Designing a minibinder against ribosomal protein uL10

A tyrosine on a loop is the only aromatic residue in this site on the large ribosomal subunit protein uL10 of Picosynechococcus sp. Around it lie aliphatic side chains, several lysines and a helix bearing two arginines.

Target sequence: MGKSLADKQELVAEIKDLLKDAQLTFVIDYKGLTVAEITDLRNRLRPAGAYCKIAKNTLMHIAVDGDETWQPVQSLLKDSSAFLIAGEDVASAVKAYKEFRKATKKTELRGGVMEGQALTSDQIEALGDLPTKDQLYGQIAGAINAVTAKIAIGINEVPGSLARAIKAVSEKEAA

Starting binder, 64 residues: SNEYARELAALSDAEFDEILDDYRMHVDPDEEPGDDDDEDPWESRDFRRALMAEYRRRRARAAQ

In silico complex, binder last:
Amino acid sequence: MGKSLADKQELVAEIKDLLKDAQLTFVIDYKGLTVAEITDLRNRLRPAGAYCKIAKNTLMHIAVDGDETWQPVQSLLKDSSAFLIAGEDVASAVKAYKEFRKATKKTELRGGVMEGQALTSDQIEALGDLPTKDQLYGQIAGAINAVTAKIAIGINEVPGSLARAIKAVSEKEAA
Amino acid sequence: SNEYARELAALSDAEFDEILDDYRMHVDPDEEPGDDDDEDPWESRDFRRALMAEYRRRRARAAQ
Repeated sequence: MGKSLADKQELVAEIKDLLKDAQLTFVIDYKGLTVAEITDLRNRLRPAGAYCKIAKNTLMHIAVDGDETWQPVQSLLKDSSAFLIAGEDVASAVKAYKEFRKATKKTELRGGVMEGQALTSDQIEALGDLPTKDQLYGQIAGAINAVTAKIAIGINEVPGSLARAIKAVSEKEAA
Repeated sequence: SNEYARELAALSDAEFDEILDDYRMHVDPDEEPGDDDDEDPWESRDFRRALMAEYRRRRARAAQ
């Protein structure tokens, strides 16, 4: 008895679950990596909330087929493909991969998909220069404080609907 | 090879389970096996043998 259609559907569902909350998926050529190196990559990605998944290209084709967000991944599915699936902290995931590549001198970044758009390897590498999740939270908190001060001092610089939304958020935080 | 067996035995249970999950998702019984490829573990017969042997060893430990 070979693998049933239900078994393939279960694997496809697992892949879809990984992609459900993902913001970026990028594809590398993993050929030449040892088991220890693949494991090292996973260990580097785990703190960033990212996954490395190796799956048959035909299975990935099925998983993203008809998905407006992820379908552009299909053009990257060739040869020995590993899928680096990043959640909210895209910058940390890309940084972890870049550090891994620097350490091993292995793998080739083929491209990726973010918000339904195909990205080149150069564009993905540039994402590693963005603020990390922790840095972004600090920057958001600072920006909220700056906007709140501008509202208090110069209301004419901010539209009324936006000013009311910001004030409501500020009062909710202060409670 | 003996190198695969050493690498697999050194993994934690969680790390090994991730490798095993990749094997499960990489092997499609509806497709014919490709040529052996020593640079791609999932296309290496030696790796697959070492993976299955390590799986059996870990199962045997868990059953005790």

Every structure and outcome here was computed, and none was measured in the laboratory. Each candidate was made from the best design so far, called the parent sequence. Residues belong to the binder unless identified as the target's.

The first candidate had glutamine in place of Arg24, leucine in place of His26 and tryptophan in place of Glu39, and predicted binding was essentially unchanged. In the second helix, Leu26 rested against target Ile54 and Ala55, which histidine had only grazed, but Gln24 gave up a salt bridge to target Glu14. Trp39 lost the loop's contacts with target Lys31 and Gly32, so gains and losses may have cancelled.

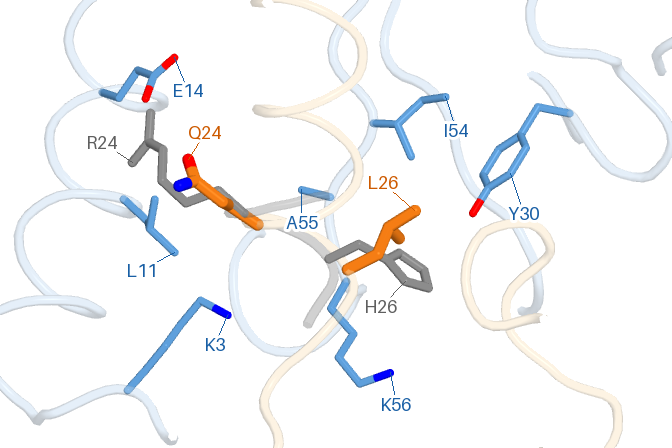
Leucine in place of His26 and glutamine in place of Arg24 near target Glu14, Ile54 and Ala55, with old side chains gray, new ones orange and target residues blue. Only one of the repeated predictions is pictured each time, with dashes for its possible hydrogen bonds; the text counts only contacts that most of the models share.

Methionine in place of His26, with isoleucine in place of Pro41, was predicted to strengthen binding. Met26 lay across target Ile54, Ala55 and Lys56, while loop residue 41 made only glancing contact before and after. A flexible nonpolar chain plausibly suited that patch, although neither swap was tested alone. This became the parent sequence.

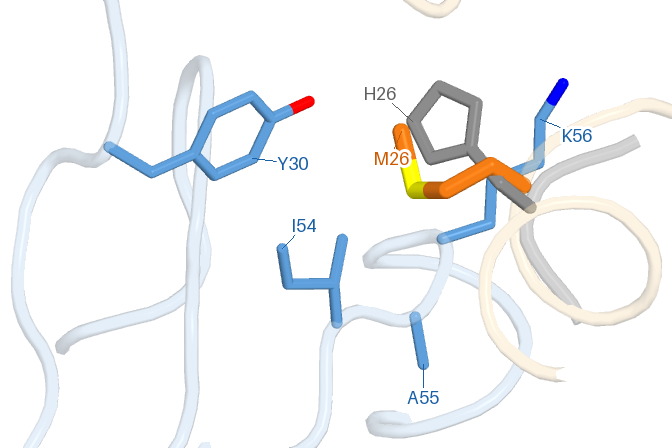
Methionine in place of His26, beside target Ile54, Ala55 and Lys56.

Tryptophan in place of Asp22 greatly reduced predicted binding. This second-helix position still touched target Ile54, but its salt bridge to target Arg42 was gone. A bulky neutral ring was apparently no substitute for the charge pair.

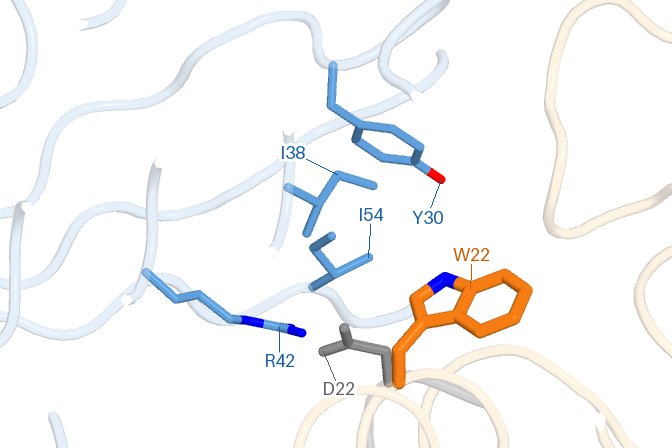
Tryptophan in place of Asp22, beside target Arg42 and Ile54.

Histidine in place of Leu11, threonine in place of Ile19 and leucine in place of Glu39 came out about level in the prediction. His11 added a hydrogen bond to target Thr39, whereas Thr19 drew away from target Val35 and Leu39 lost the backbone hydrogen bond to target Gly32. The parent sequence was kept.

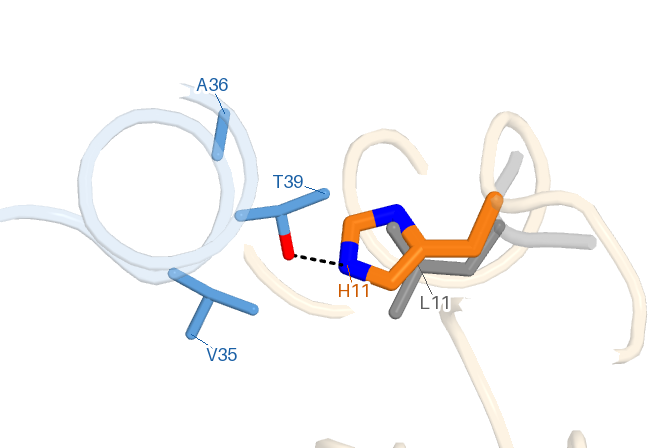
Histidine in place of Leu11, near target Val35 and Thr39.

With histidine in place of Leu11, threonine in place of Pro29 and aspartate in place of Glu39, predicted binding hardly moved. These loop swaps preserved much of the interface: His11 still met target Val35 and Thr39, and Asp39 held target Lys31 and Gly32 as glutamate had. Thr29 exchanged packing at the target's amino terminus for a hydrogen bond there.

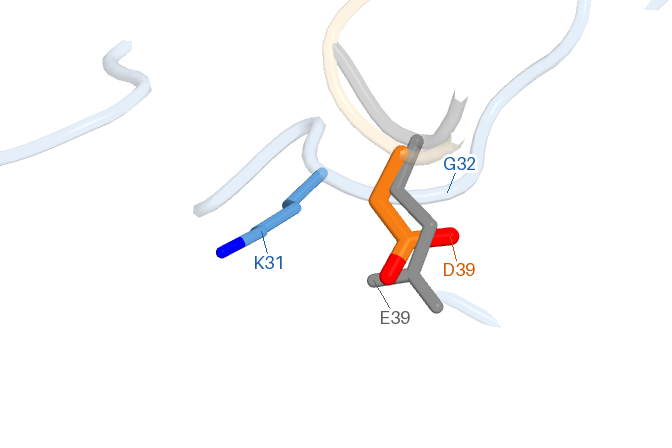
Aspartate in place of Glu39, beside target Lys31 and Gly32.

Asparagine in place of Asp30, alanine in place of Glu39 and arginine in place of Asp40 left predicted binding about the same. The loop lost its hydrogen bonds from position 40 to target Tyr30 and Ser80, and its backbone bond to target Gly32. Trp42 gained a hydrogen bond to that tyrosine and contact with target Ile38, which may have compensated.

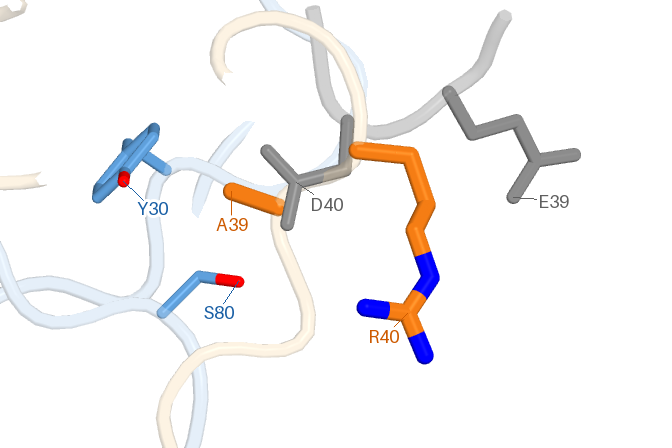
Alanine in place of Glu39 and arginine in place of Asp40 near target Tyr30 and Ser80, with the old binder laid onto the new pose.

Glutamine in place of Met26 and asparagine in place of Asp40 came out behind in the prediction. Gln26 formed a hydrogen bond to target Tyr30 but no longer reached target Lys56, and Asn40 lost the aspartate's bonds to target Tyr30 and Ser80. Either swap could have been responsible.

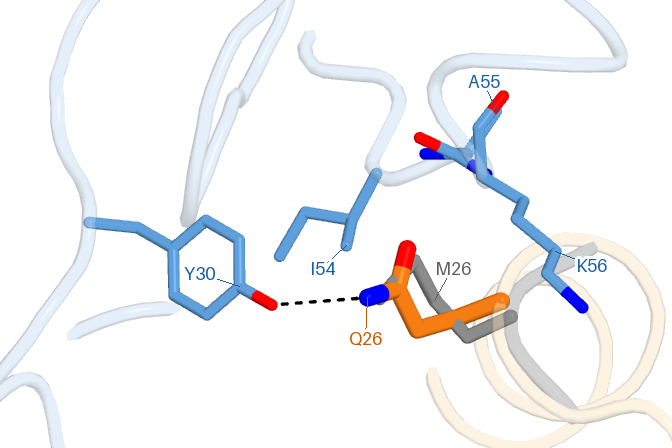
Glutamine in place of Met26, near target Tyr30, Ile54 and Lys56.

Alanine in place of Glu18, valine in place of Ile19 and lysine in place of Asp22 were predicted to weaken binding severely. The binder could not be placed reliably, so its contacts were unknown. The old acids had paired with target Arg46 and Arg42, and removing both while adding a positive charge probably spoiled that match.

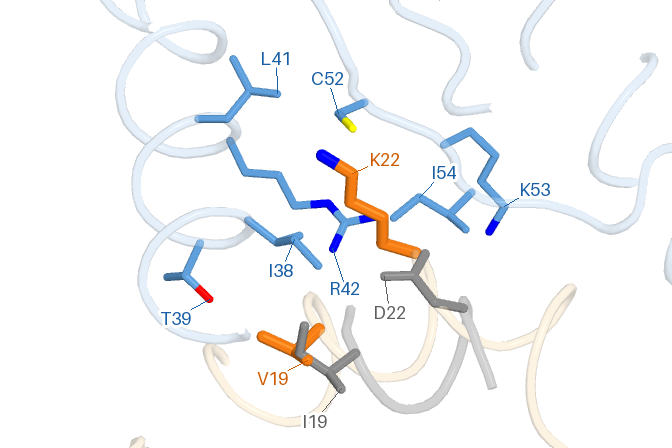
Lysine in place of Asp22 and valine in place of Ile19, laid onto the earlier pose near target Ile38, Arg42 and Ile54.

A candidate with serine in place of Glu15 and asparagine in place of Trp42 fell far behind in the prediction. Ser15, in the second helix, lost a hydrogen bond to target Asn43 and scarcely reached target Thr39. In the loop, Asn42 abandoned the ring's contacts with target Tyr30 and Ile54. Both smaller side chains gave up interactions, and their costs could not be separated.

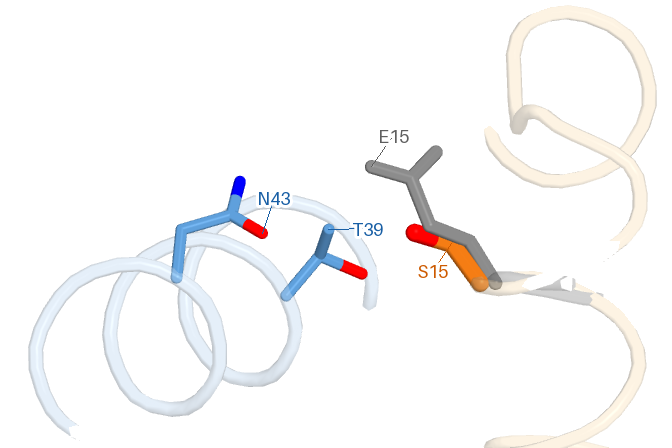
Serine in place of Glu15, near target Thr39 and Asn43.

Glycine in place of Asp30, serine in place of Asp35 and phenylalanine in place of Trp42 improved predicted binding. Phe42 covered target Tyr30 and Ile54 as tryptophan had, while Gly30 and Ser35 made no lasting contact. Elsewhere, Ile19 reached target Ile38 and Asp28 paired with target Lys56. The loop may have settled more favorably, though no single swap could be credited. All three were carried forward.

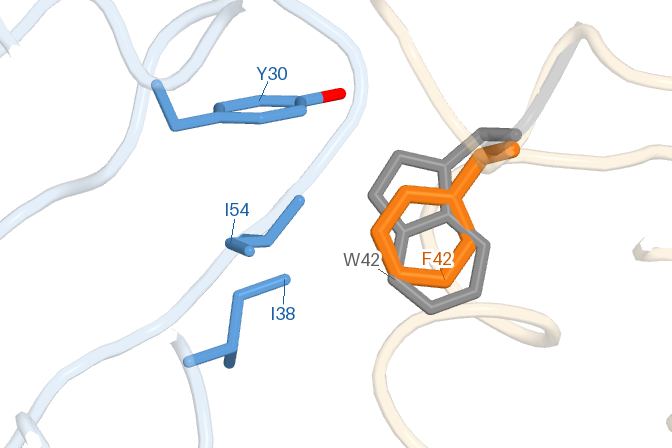
Phenylalanine in place of Trp42, beside target Tyr30, Ile38 and Ile54.

Tryptophan in place of Asp21, tyrosine in place of Asp37 and valine in place of Asp40 made no clear difference to predicted binding. Trp21 found new contacts with target Glu14, Ile15 and Leu18. Against that, Tyr37 lost a salt bridge to target Lys31, and Val40 touched target Tyr30 and Ser80 without the former hydrogen bonds.

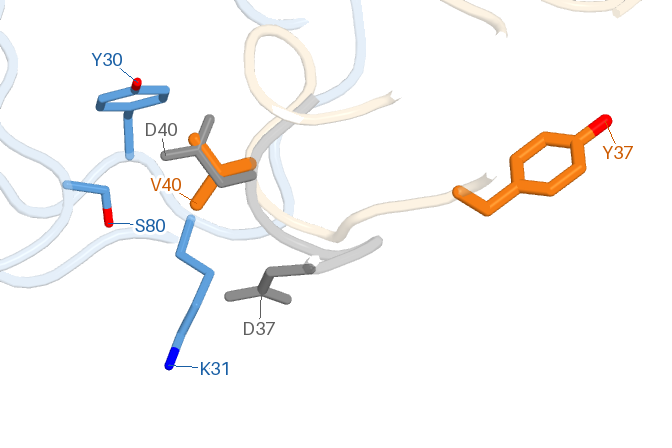
Valine in place of Asp40 and tyrosine in place of Asp37, near target Tyr30, Lys31 and Ser80.

Glutamine in place of Asp22 was predicted to weaken binding sharply. It kept contact with target Ile54 but offered target Arg42 a neutral hydrogen bond where there had been a salt bridge. This suggested that the negative charge itself mattered.

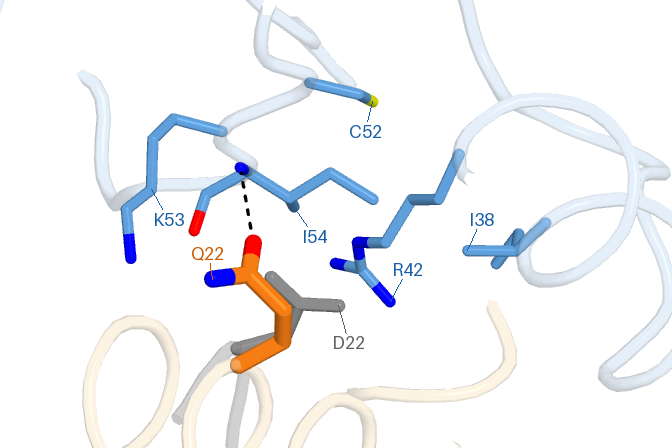
Glutamine in place of Asp22, beside target Arg42 and Ile54.

Proline in place of Glu39 came out ahead in the prediction. It retained both the packing against target Lys31 and the backbone hydrogen bond with target Gly32, while Glu7 gained a bond to the backbone of target Val35. Proline restricts the backbone and may have held the loop in a suitable shape, which would explain why tryptophan, leucine, aspartate and alanine had brought no evident gain. Pro39 joined the parent sequence.

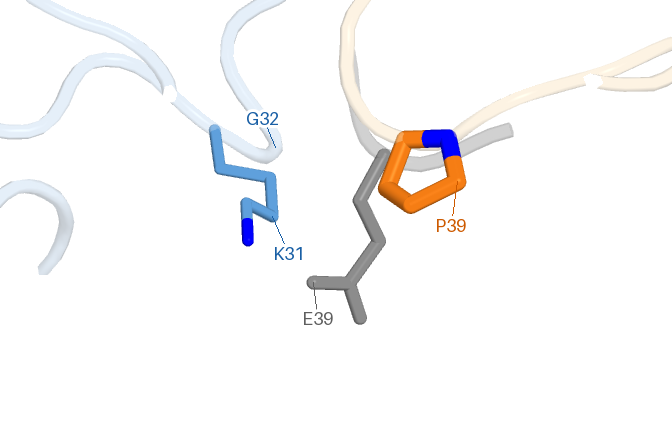
Proline in place of Glu39, beside target Lys31 and Gly32.

With lysine in place of Glu7, aspartate in place of Glu18 and leucine in place of Met26, predicted binding was greatly reduced. Lys7 let go of target Val35 and Ala36, the shorter Asp18 lost the salt bridge to target Arg46, and Leu26 missed target Lys56. Any of these losses could have contributed.

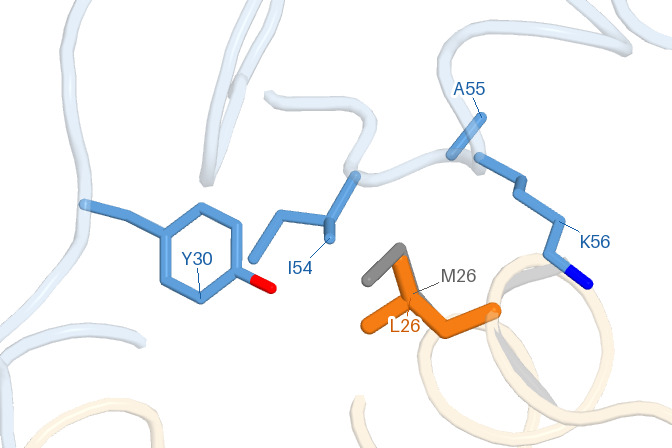
Leucine in place of Met26, near target Ile54, Ala55 and Lys56.

Glutamate in place of Asp22 reduced predicted binding. The salt bridge to target Arg42 survived, but neighboring Ile19, Arg24 and Met25 lost contacts with target Val35, Glu14 and Ile15, respectively. Keeping the charge probably limited the damage, while the extra methylene may have shifted the helix.

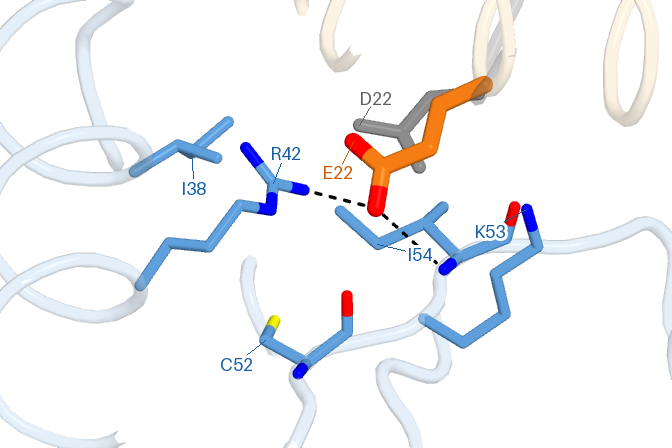
Glutamate in place of Asp22, beside target Arg42 and Ile54.

Glutamate in place of Asp40, together with leucine in place of Phe42, came out far behind in the prediction. Glu40 still bonded to target Ser80 and Leu42 still touched target Ile54, but neither engaged target Tyr30 as its predecessor had. The backbone bond from Pro39 to target Gly32 also disappeared.

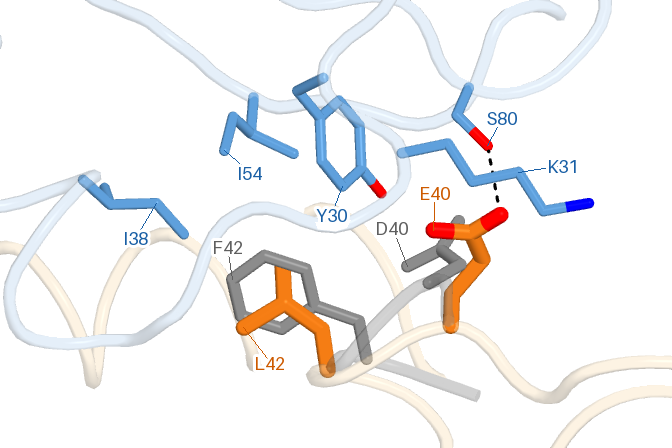
Glutamate in place of Asp40 and leucine in place of Phe42, near target Tyr30, Ile54 and Ser80.

Tyrosine in place of Phe42 left predicted binding effectively unchanged. Either ring lay against target Tyr30 and Ile54, and the added hydroxyl made no new interaction with the target. Phenylalanine stayed.

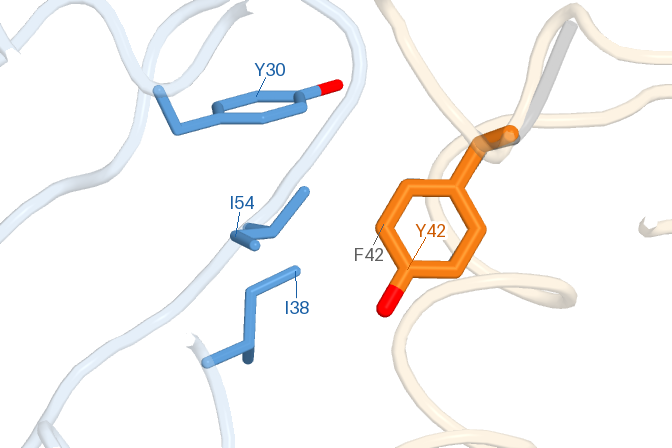
Tyrosine in place of Phe42, beside target Tyr30 and Ile54.

Aspartate in place of Glu7 and phenylalanine in place of Leu8 roughly matched the parent sequence in the prediction. Both first-helix positions remained against target Val35. Asp7 lost the bond to that residue's backbone and the contact with target Ala36, at no apparent net cost.

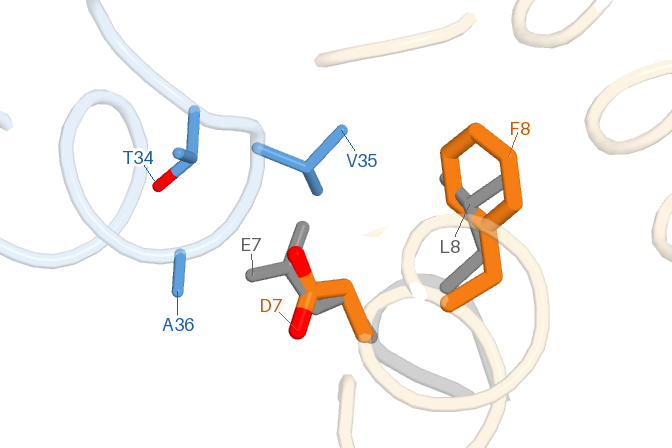
Aspartate in place of Glu7 and phenylalanine in place of Leu8, near target Val35 and Ala36.

Glutamate in place of Asp40, on its own, was predicted to weaken binding. It kept the hydrogen bond to target Tyr30 but lost the one to target Ser80, and Pro39 slipped off target Lys31. Those contacts do not fully explain the result, since arginine and valine had been tolerated here alongside other swaps. The larger drop when Leu42 accompanied Glu40 pointed to a separate cost for removing the aromatic ring.

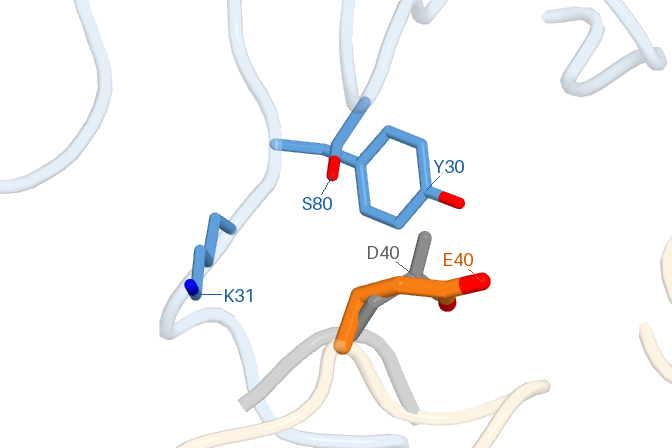
Glutamate in place of Asp40, near target Tyr30, Lys31 and Ser80.

The best design overall carried Met26, Gly30, Ser35, Pro39, Ile41 and Phe42. It came out far ahead of the starting binder in the prediction, with a confidently modelled interface.

Final sequence: SNEYARELAALSDAEFDEILDDYRMMVDPGEEPGSDDDPDIFESRDFRRALMAEYRRRRARAAQ

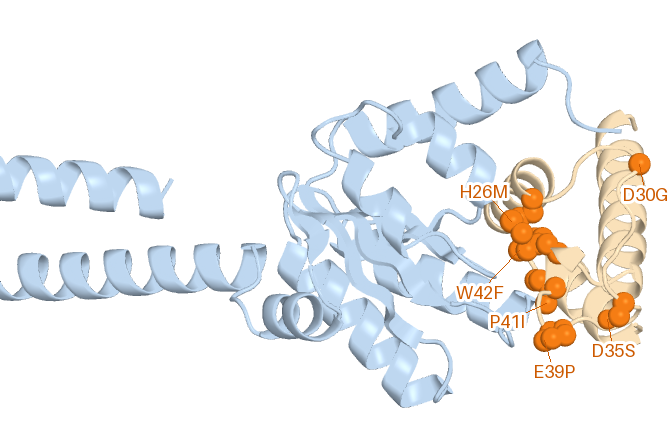
The final complex, with the target pale blue, the binder pale orange and side chains that differ from the start as orange spheres.

The predictions favored an acidic helix face opposite the target's arginines. The clearest preference was for aspartate at binder position 22, facing target Arg42, where both charge and length appeared to count. Glu18 reaching target Arg46 and Glu15 bonding to target Asn43 were supported only by combined swaps. Nonpolar side chains completed this surface, with Leu8, Leu11 and Ile19 around target Val35, and Met25 and Met26 along the target's Lys53 to Lys56 stretch.

In the binder's loop, the predictions favored proline at 39, aspartate over glutamate at 40, and an aromatic ring at 42 against target Tyr30 and Ile54. They argued against neutralizing or lengthening Asp22 and removing the ring at 42, and less certainly against shortening Glu15 or Glu18.